# Side-chain swaps in a minibinder against an RloB domain-containing protein

The target was an RloB domain-containing protein from Xanthomonadales.

Target sequence: MTPLLPTKTRTVKETLLIVCEGDAEIAFVRFVKRTYADALGRAVQEHNAKGKGGKHVLETGLRRAKNNRAYDKVVLLLDTDQDWNDELRPRTRKSRVGKHPISVIEADPCLESWLLQILGAETEGDTRHVKQKFQAHTGVEAHEPEWMERLLSRDVLDKARAQVSQLADLMNHMGIAKP

Starting minibinder: SEEMEEILEQFLEFLKEFDDIEEKEELIVEFVLIMTQRYEPIQGIELFQFLEALEKELKIEVKELFQ

Co-folded model of the target and the binder:
Amino acid sequence: MTPLLPTKTRTVKETLLIVCEGDAEIAFVRFVKRTYADALGRAVQEHNAKGKGGKHVLETGLRRAKNNRAYDKVVLLLDTDQDWNDELRPRTRKSRVGKHPISVIEADPCLESWLLQILGAETEGDTRHVKQKFQAHTGVEAHEPEWMERLLSRDVLDKARAQVSQLADLMNHMGIAKP
Amino acid sequence: SEEMEEILEQFLEFLKEFDDIEEKEELIVEFVLIMTQRYEPIQGIELFQFLEALEKELKIEVKELFQ
């Protein structure tokens, strides 16, 4: 049965698991996925760790990465303001999925910080201040996805990619080519 | 195919580490979605056979897990 039809040697698309800390992160990842659906370089699966802090995001990613035939790469998208520290960062680099170490996209102090940068707004302050500023700027909380359709577009994200490193990192991992 | 059977066996072994039924169902949905994207284009017969094997081993109807 060795030399069967060529269809059994099909091209394998790389797969990416993105473990999101909470509802805002997963909503944004989903927005990027659908906005760039024609341009994704990897098959992307997002997972919501449901908001228990950065250590929980890491542990969720490690547990899910044991399904090693499913994913070629794992990326953690997490806030730095809860249960995330310098002792945890080396654990990601020591953990591998296939050929790749686990990568982390940090939002300091929280996701709204770089979402505001994408929108061209100032991002100073602690978590509470940043979230309040986001709500003042957009009228809603970040996990309510309707603001994305209203305020974001492919053109906005393409432009912001040059300025916001966390967005660039995310889009690079998803295999989205630069414009 | 032999590759797909190995992948299925690995997934079933992985799934044994989880006890919570809702989490297992979530993992199954994720596995189906990512595998259909990874092995493009899975021919209809191969996808059907893969889903049948998965349903048989897990004693479920996969389509009922999708919303």

All structures and outcomes described here were computed, and no affinity was measured.

## Phe18 to Pro and Arg38 to Phe

As a result of swapping the binder's Phe18 to Pro and Arg38 to Phe, predicted affinity fell sharply. No reliable complex emerged. Phe18 had rested against the target's Arg63, while Arg38 had formed a salt bridge with the target's Asp72 and a hydrogen bond with its Thr15. Phenylalanine can supply neither polar interaction, although proline may share the blame.

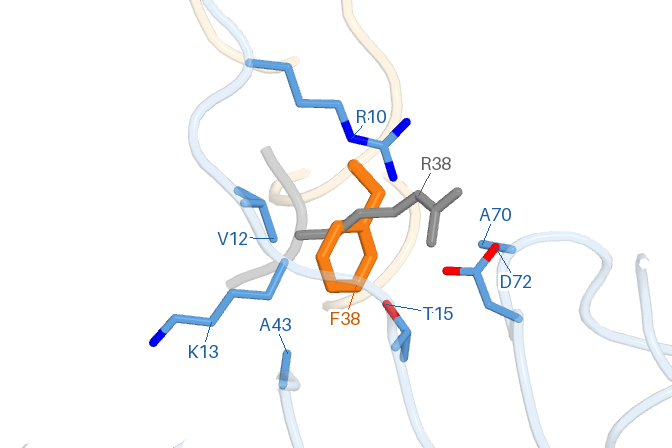
Arg38 to Phe near target Lys13, Thr15 and Asp72, with the old side chain gray, the new one orange and target residues blue. Here and below, any dashes link polar atoms that lie close in one sampled model; the text counts only contacts that most of the models share.

## Phe14 to Leu and Glu23 to Arg

When Phe14 to Leu and Glu23 to Arg were present, the modelled hold loosened greatly. This candidate could not be placed with confidence. Phe14 had lain against the target's Arg64, Lys66 and Asn67. Glu23 had paired with the target's Arg63, so reversing its charge plausibly turned attraction into repulsion.

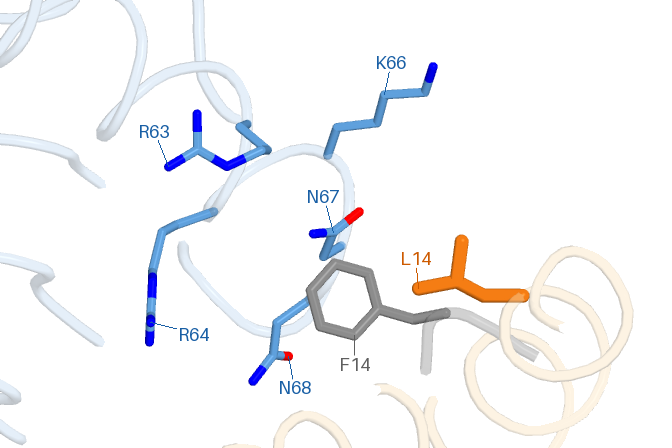
Phe14 to Leu near target Arg64, Lys66 and Asn67.

## Ile42 to Gly and Gln43 to Tyr

Consider Ile42 to Gly with Gln43 to Tyr, which greatly improved predicted binding. Both original residues had only grazed the target's Arg10. Now the Gly42 backbone hydrogen-bonded to it, while Tyr43 bonded to its backbone and packed against both it and the target's Val12. Glycine may have let the chain approach while the ring covered this loop. The candidate became the best design so far.

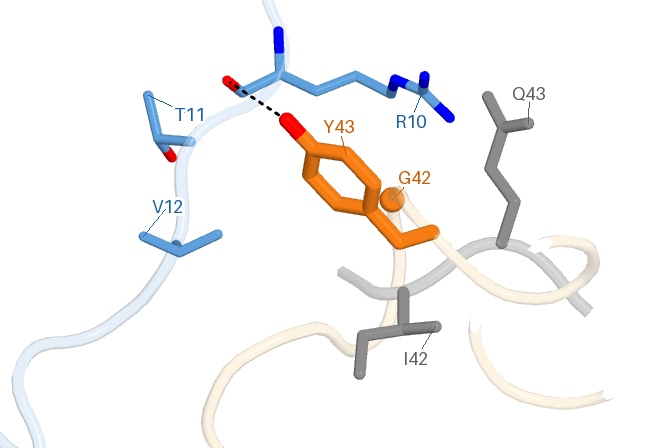
Ile42 to Gly and Gln43 to Tyr near target Arg10, Thr11 and Val12, with the old binder superimposed on the new pose.

## Glu6 to Ile and Phe11 to Val

With Glu6 to Ile and Phe11 to Val, the binder was predicted to grip far worse than the best design so far. Its placement became uncertain. Isoleucine could not maintain Glu6's salt bridge to the target's Arg69. Phe11 had only brushed the target's Asn67, but may have supported the binder's fold.

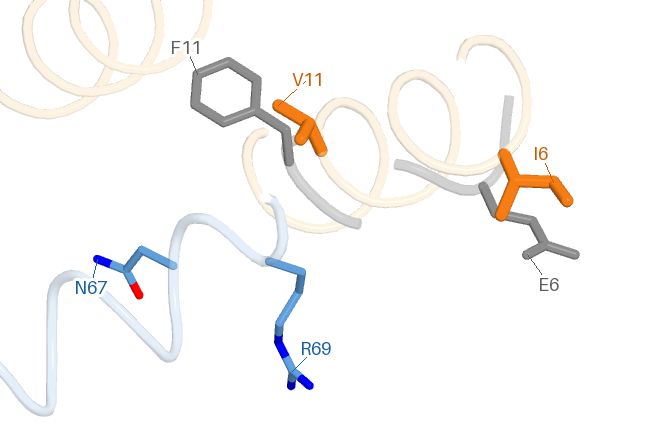
Glu6 to Ile and Phe11 to Val near target Asn67 and Arg69.

## Ile7 to Gly and Phe14 to Leu

Changing Ile7 to Gly and Phe14 to Leu made the computed hold much looser. No dependable pose was found. Glycine removed a side chain that had packed on the target's Arg69, and it tends to destabilize helices. Leu14 had now accompanied two large losses, though never alone.

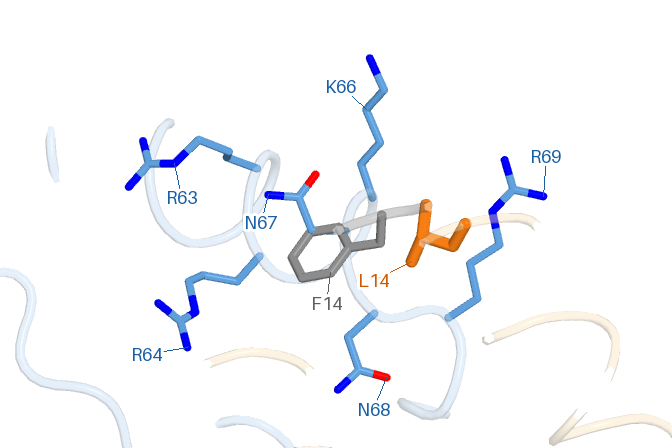
Phe14 to Leu near target Arg64, Lys66 and Asn67.

## Phe18 to Gln and Tyr43 to Asp

After the swaps of Phe18 to Gln and Tyr43 to Asp, predicted affinity dropped steeply. The model settled on no convincing complex. Both swaps removed rings, one from the target's Arg63 and one from its Arg10 and Val12. Aspartate complements arginine in charge but offers little packing surface.

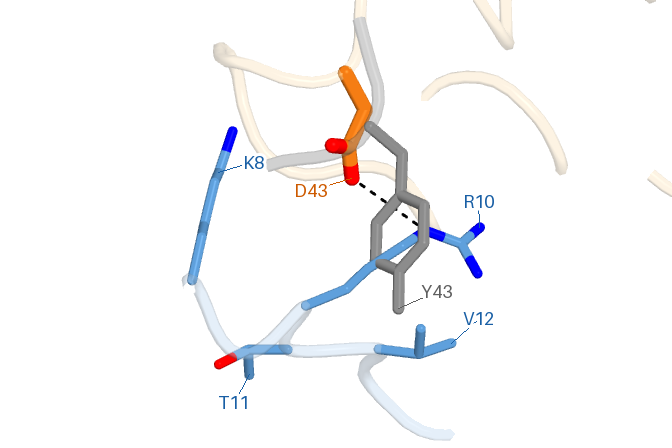
Tyr43 to Asp near target Arg10, Thr11 and Val12.

## Gln10 to Glu and Gln37 to Met

Once Gln10 to Glu and Gln37 to Met were present, the predicted hold loosened. Gln10 had hydrogen-bonded to the target's backbone at Lys66, Asn68 and Arg69. Glutamate, lacking the amide's donor group, traded these bonds for a salt bridge with that arginine, apparently a poor exchange. Met37 still touched the target's Ala43, but the neighbouring binder Ile34 lost some packing.

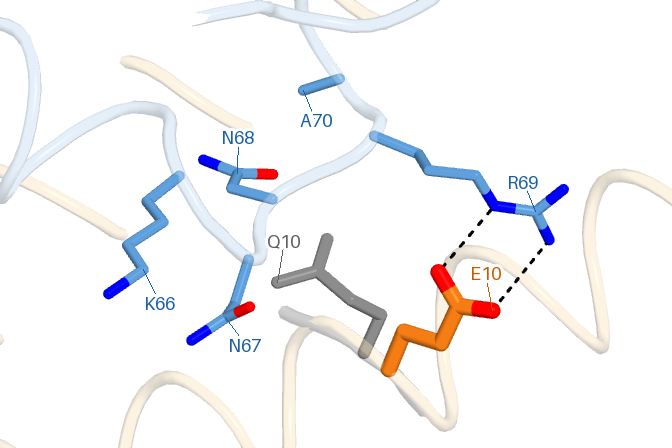
Gln10 to Glu near target Lys66, Asn68 and Arg69.

## Phe14 to Ala and Phe18 to Ile

Taken together, Phe14 to Ala and Phe18 to Ile left predicted binding about the same. Ala14 kept only the target's Asn67 as a partner, and Ile18 lost contact with the target's Arg63. New contacts from the binder's Ile7 and Glu30 to the target's Ala70 and Tyr71, respectively, may have compensated. Neither ring appeared indispensable, and the swaps were not kept.

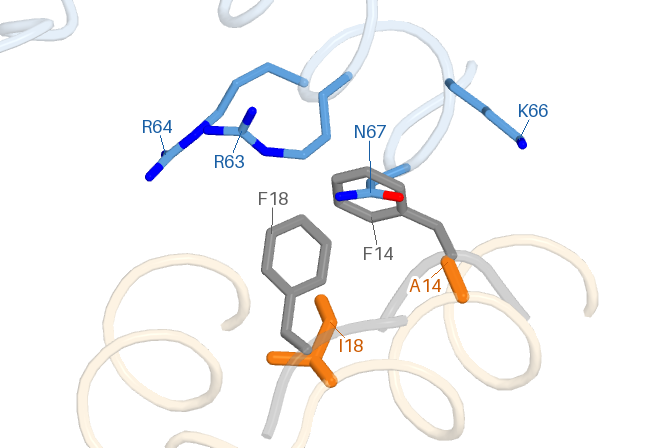
Phe14 to Ala and Phe18 to Ile near target Arg63, Arg64, Lys66 and Asn67.

## Gln10 to Asn and Phe50 to Met

With Gln10 to Asn and Phe50 to Met, the binder gripped better in the prediction. The shorter amide hydrogen-bonded to the target's backbone at Asn67 and Arg69, and the binder's Phe14 shifted onto the target's Asn68. Position 50 made no lasting contact before or after, so Asn10 was the likelier, though unproven, cause. This candidate became the best design so far.

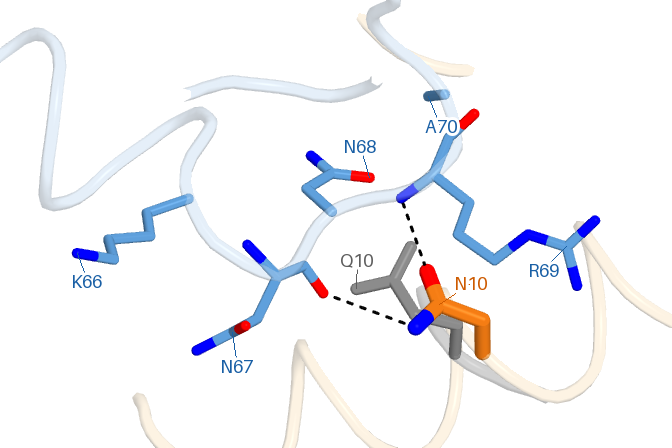
Gln10 to Asn near target Asn67, Asn68 and Arg69.

## Ile21 to Lys and Thr36 to Ile

Changing Ile21 to Lys and Thr36 to Ile made the modelled hold neither tighter nor looser. Neither position engaged the target steadily in either form, and the swaps were set aside.

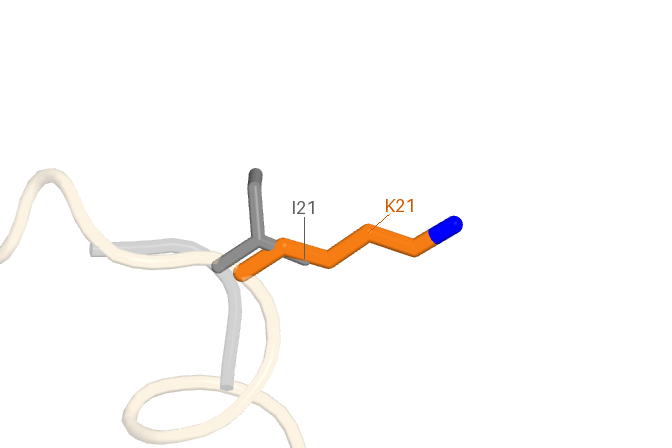
Ile21 to Lys, with no target residue close enough to draw.

## Ile45 to Glu and Leu51 to Ile

Following Ile45 to Glu and Leu51 to Ile, predicted affinity held. Both lay in the binder's third helix without persistent target contact, so the added charge presumably found no partner. Neither swap was retained.

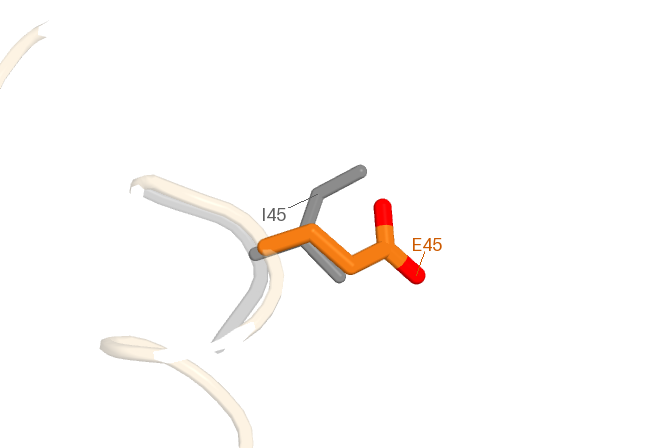
Ile45 to Glu, with no target residue within drawing range.

## Ile21 to Lys and Gly44 to Ala

When Ile21 to Lys and Gly44 to Ala were present, the computed hold stayed much as it was. Neither residue made steady target contact. Tyr43 lost its hydrogen bond to the backbone of the target's Arg10, suggesting that its packing mattered more than that bond. The candidate was not adopted.

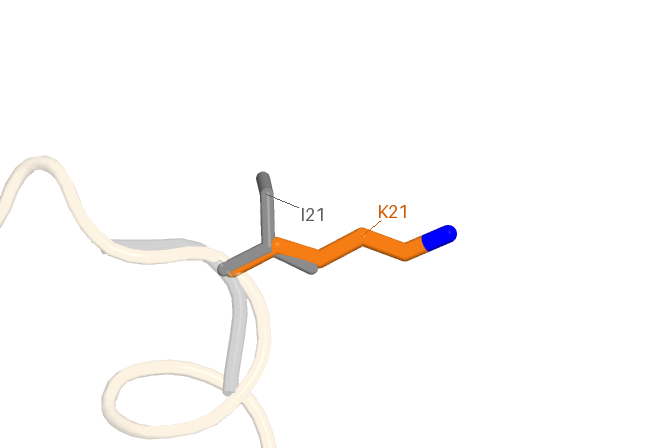
Ile21 to Lys, with no target residue near enough to show.

## Phe48 to Lys and Glu64 to Lys

Consider the binder swaps Phe48 to Lys and Glu64 to Lys, which left predicted binding essentially unchanged. Neither site had a stable target contact, which may explain why extra positive charge was tolerated against an arginine-rich surface. These swaps were also dropped.

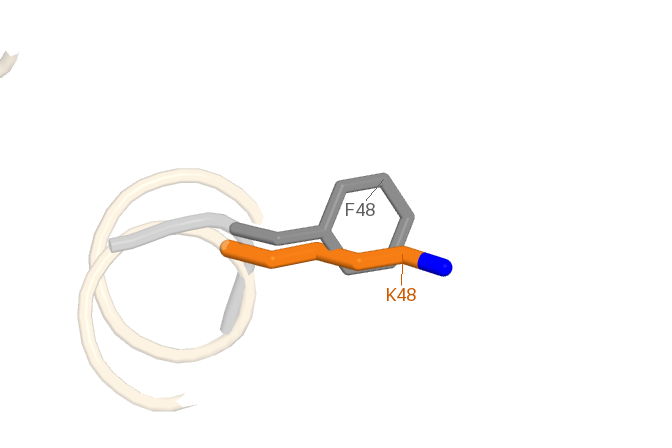
Phe48 to Lys, with no target residue close enough to appear.

## Phe14 to Trp and Phe18 to Gln

With Phe14 to Trp and Phe18 to Gln, the binder was expected to grip worse. Trp14 lay against the target's Asn67 instead of its Arg64 and Asn68, and Gln18 let go of its Arg63. The binder's Glu6 and Glu26 also lost their salt bridges. Since smaller nonpolar residues had been tolerated here, bulk at 14 or polarity at 18 may have been responsible.

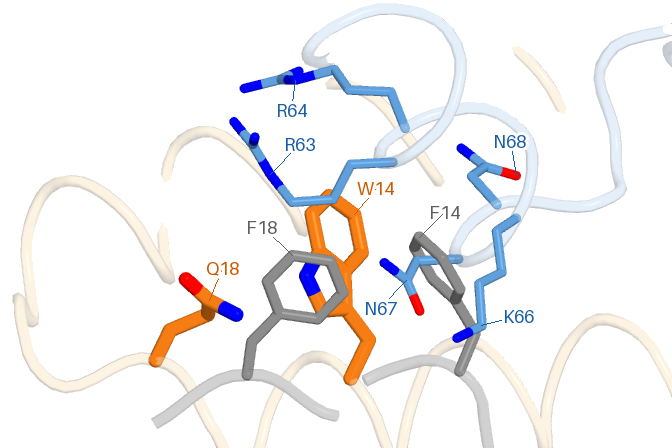
Phe14 to Trp and Phe18 to Gln near target Arg63, Arg64, Asn67 and Asn68.

## Met35 to Gln and Tyr43 to Gln

Changing Met35 to Gln and Tyr43 to Gln made the predicted hold far looser. Gln35 scarcely reached the target's Ala70, against which methionine had packed. Gln43 still touched the target's Arg10 but lost the backbone bond and the contact with its Val12. Gly42's hydrogen bond vanished too, hinting that it depended on the neighbouring tyrosine.

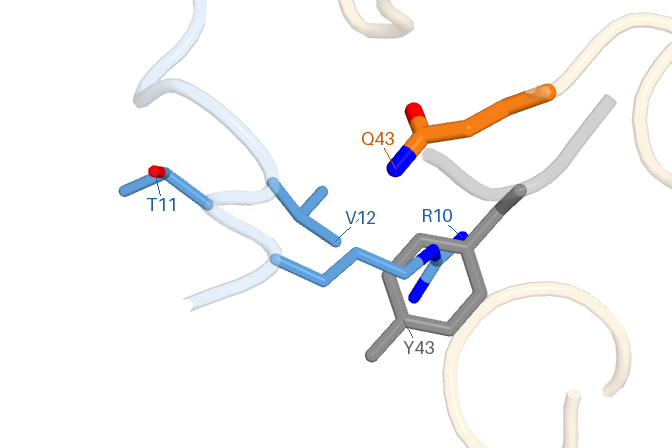
Tyr43 to Gln near target Arg10, Thr11 and Val12.

## Phe18 to Trp and Phe31 to Gln

As a result of Phe18 to Trp and Phe31 to Gln, computed affinity decreased markedly. Trp18 preserved the packing on the target's Arg63, whereas Gln31 left the target's Ala70 to hydrogen-bond with its Asn67. The binder's Asn10 lost its bonds to the target backbone. As in the previous candidate, a polar residue seemed a poor cover for that alanine.

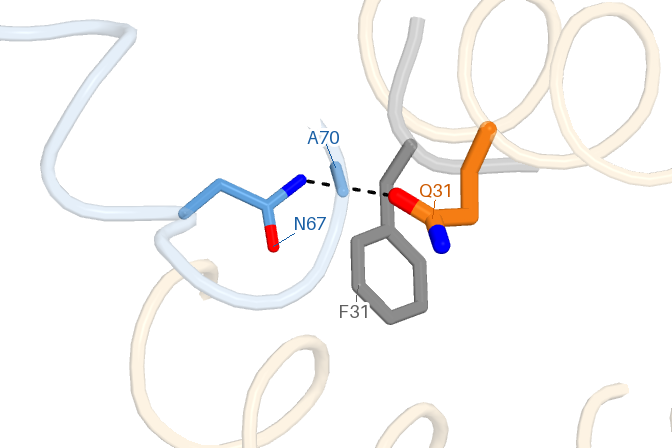
Phe31 to Gln near target Asn67 and Ala70.

## Gln37 to Val and Arg38 to Trp

Once Gln37 to Val and Arg38 to Trp were present, the modelled hold loosened drastically. No credible pose remained. Valine could not reproduce Gln37's hydrogen bond to the backbone of the target's Val44, nor tryptophan Arg38's salt bridge to the target's Asp72. Both aromatic replacements of Arg38 had thus accompanied large losses.

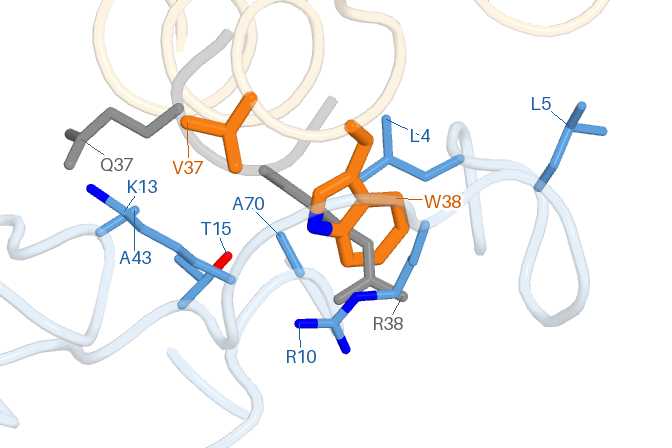
Gln37 to Val and Arg38 to Trp near target Lys13, Thr15 and Ala43.

## Asn10 to His and Tyr43 to Gln

Consider Asn10 to His with Tyr43 to Gln, which greatly worsened predicted binding. His10 bonded to the target's Asn68 and Lys66 backbone, replacing asparagine's bonds, while Gln43 merely grazed the target's Val12. Every candidate that gave up Tyr43 had fared much worse, making its loss the stronger suspect.

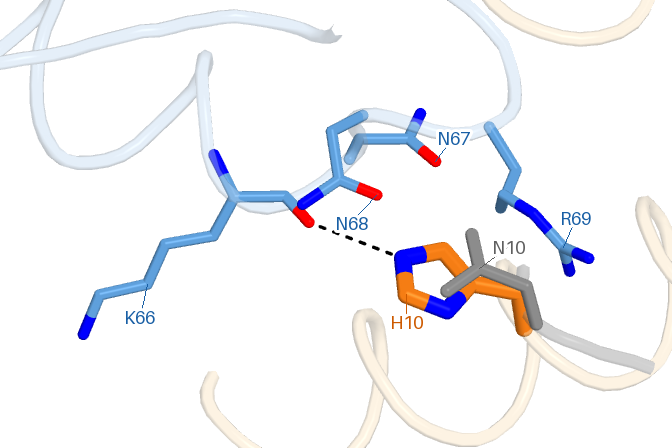
Asn10 to His near target Lys66, Asn67, Asn68 and Arg69.

## The final design and the target's preferences

The best design overall carried Gln10 to Asn, Ile42 to Gly, Gln43 to Tyr and Phe50 to Met. Its interface was confidently modelled, and it was predicted to bind far better than the starting design.

Final minibinder: SEEMEEILENFLEFLKEFDDIEEKEELIVEFVLIMTQRYEPGYGIELFQMLEALEKELKIEVKELFQ

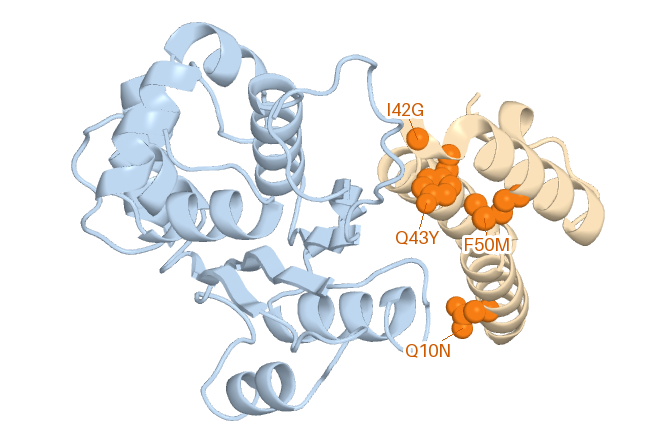
The final complex, with the target pale blue, the binder pale orange and side chains differing from the start as orange spheres.

Because swaps came in pairs, individual preferences remained inferences. The predictions favored Gly42 with an aromatic Tyr43 against the target's Arg10 and Val12, and a short amide at binder position 10 to bond with the target's backbone at Asn67 and Arg69. They favored nonpolar Phe31 and Met35 over the target's Ala70, and retaining Ile7 against its Arg69. Ile34, never swapped, packed across the target's strands, with Gln37 bonding alongside.

The favored design also matched charges: the binder's Arg38 met the target's Asp72, and its Glu6, Glu23, Glu26, Glu30 and Glu46 met target arginines. Binder positions 14 and 18 accepted alanine and isoleucine together, and swaps away from the interface mostly changed little. The predictions argued against aromatics at 38, a positive charge at 23, glycine at 7, an acid at 10, and polar replacements for the packing residues at 18, 31, 35 and 43.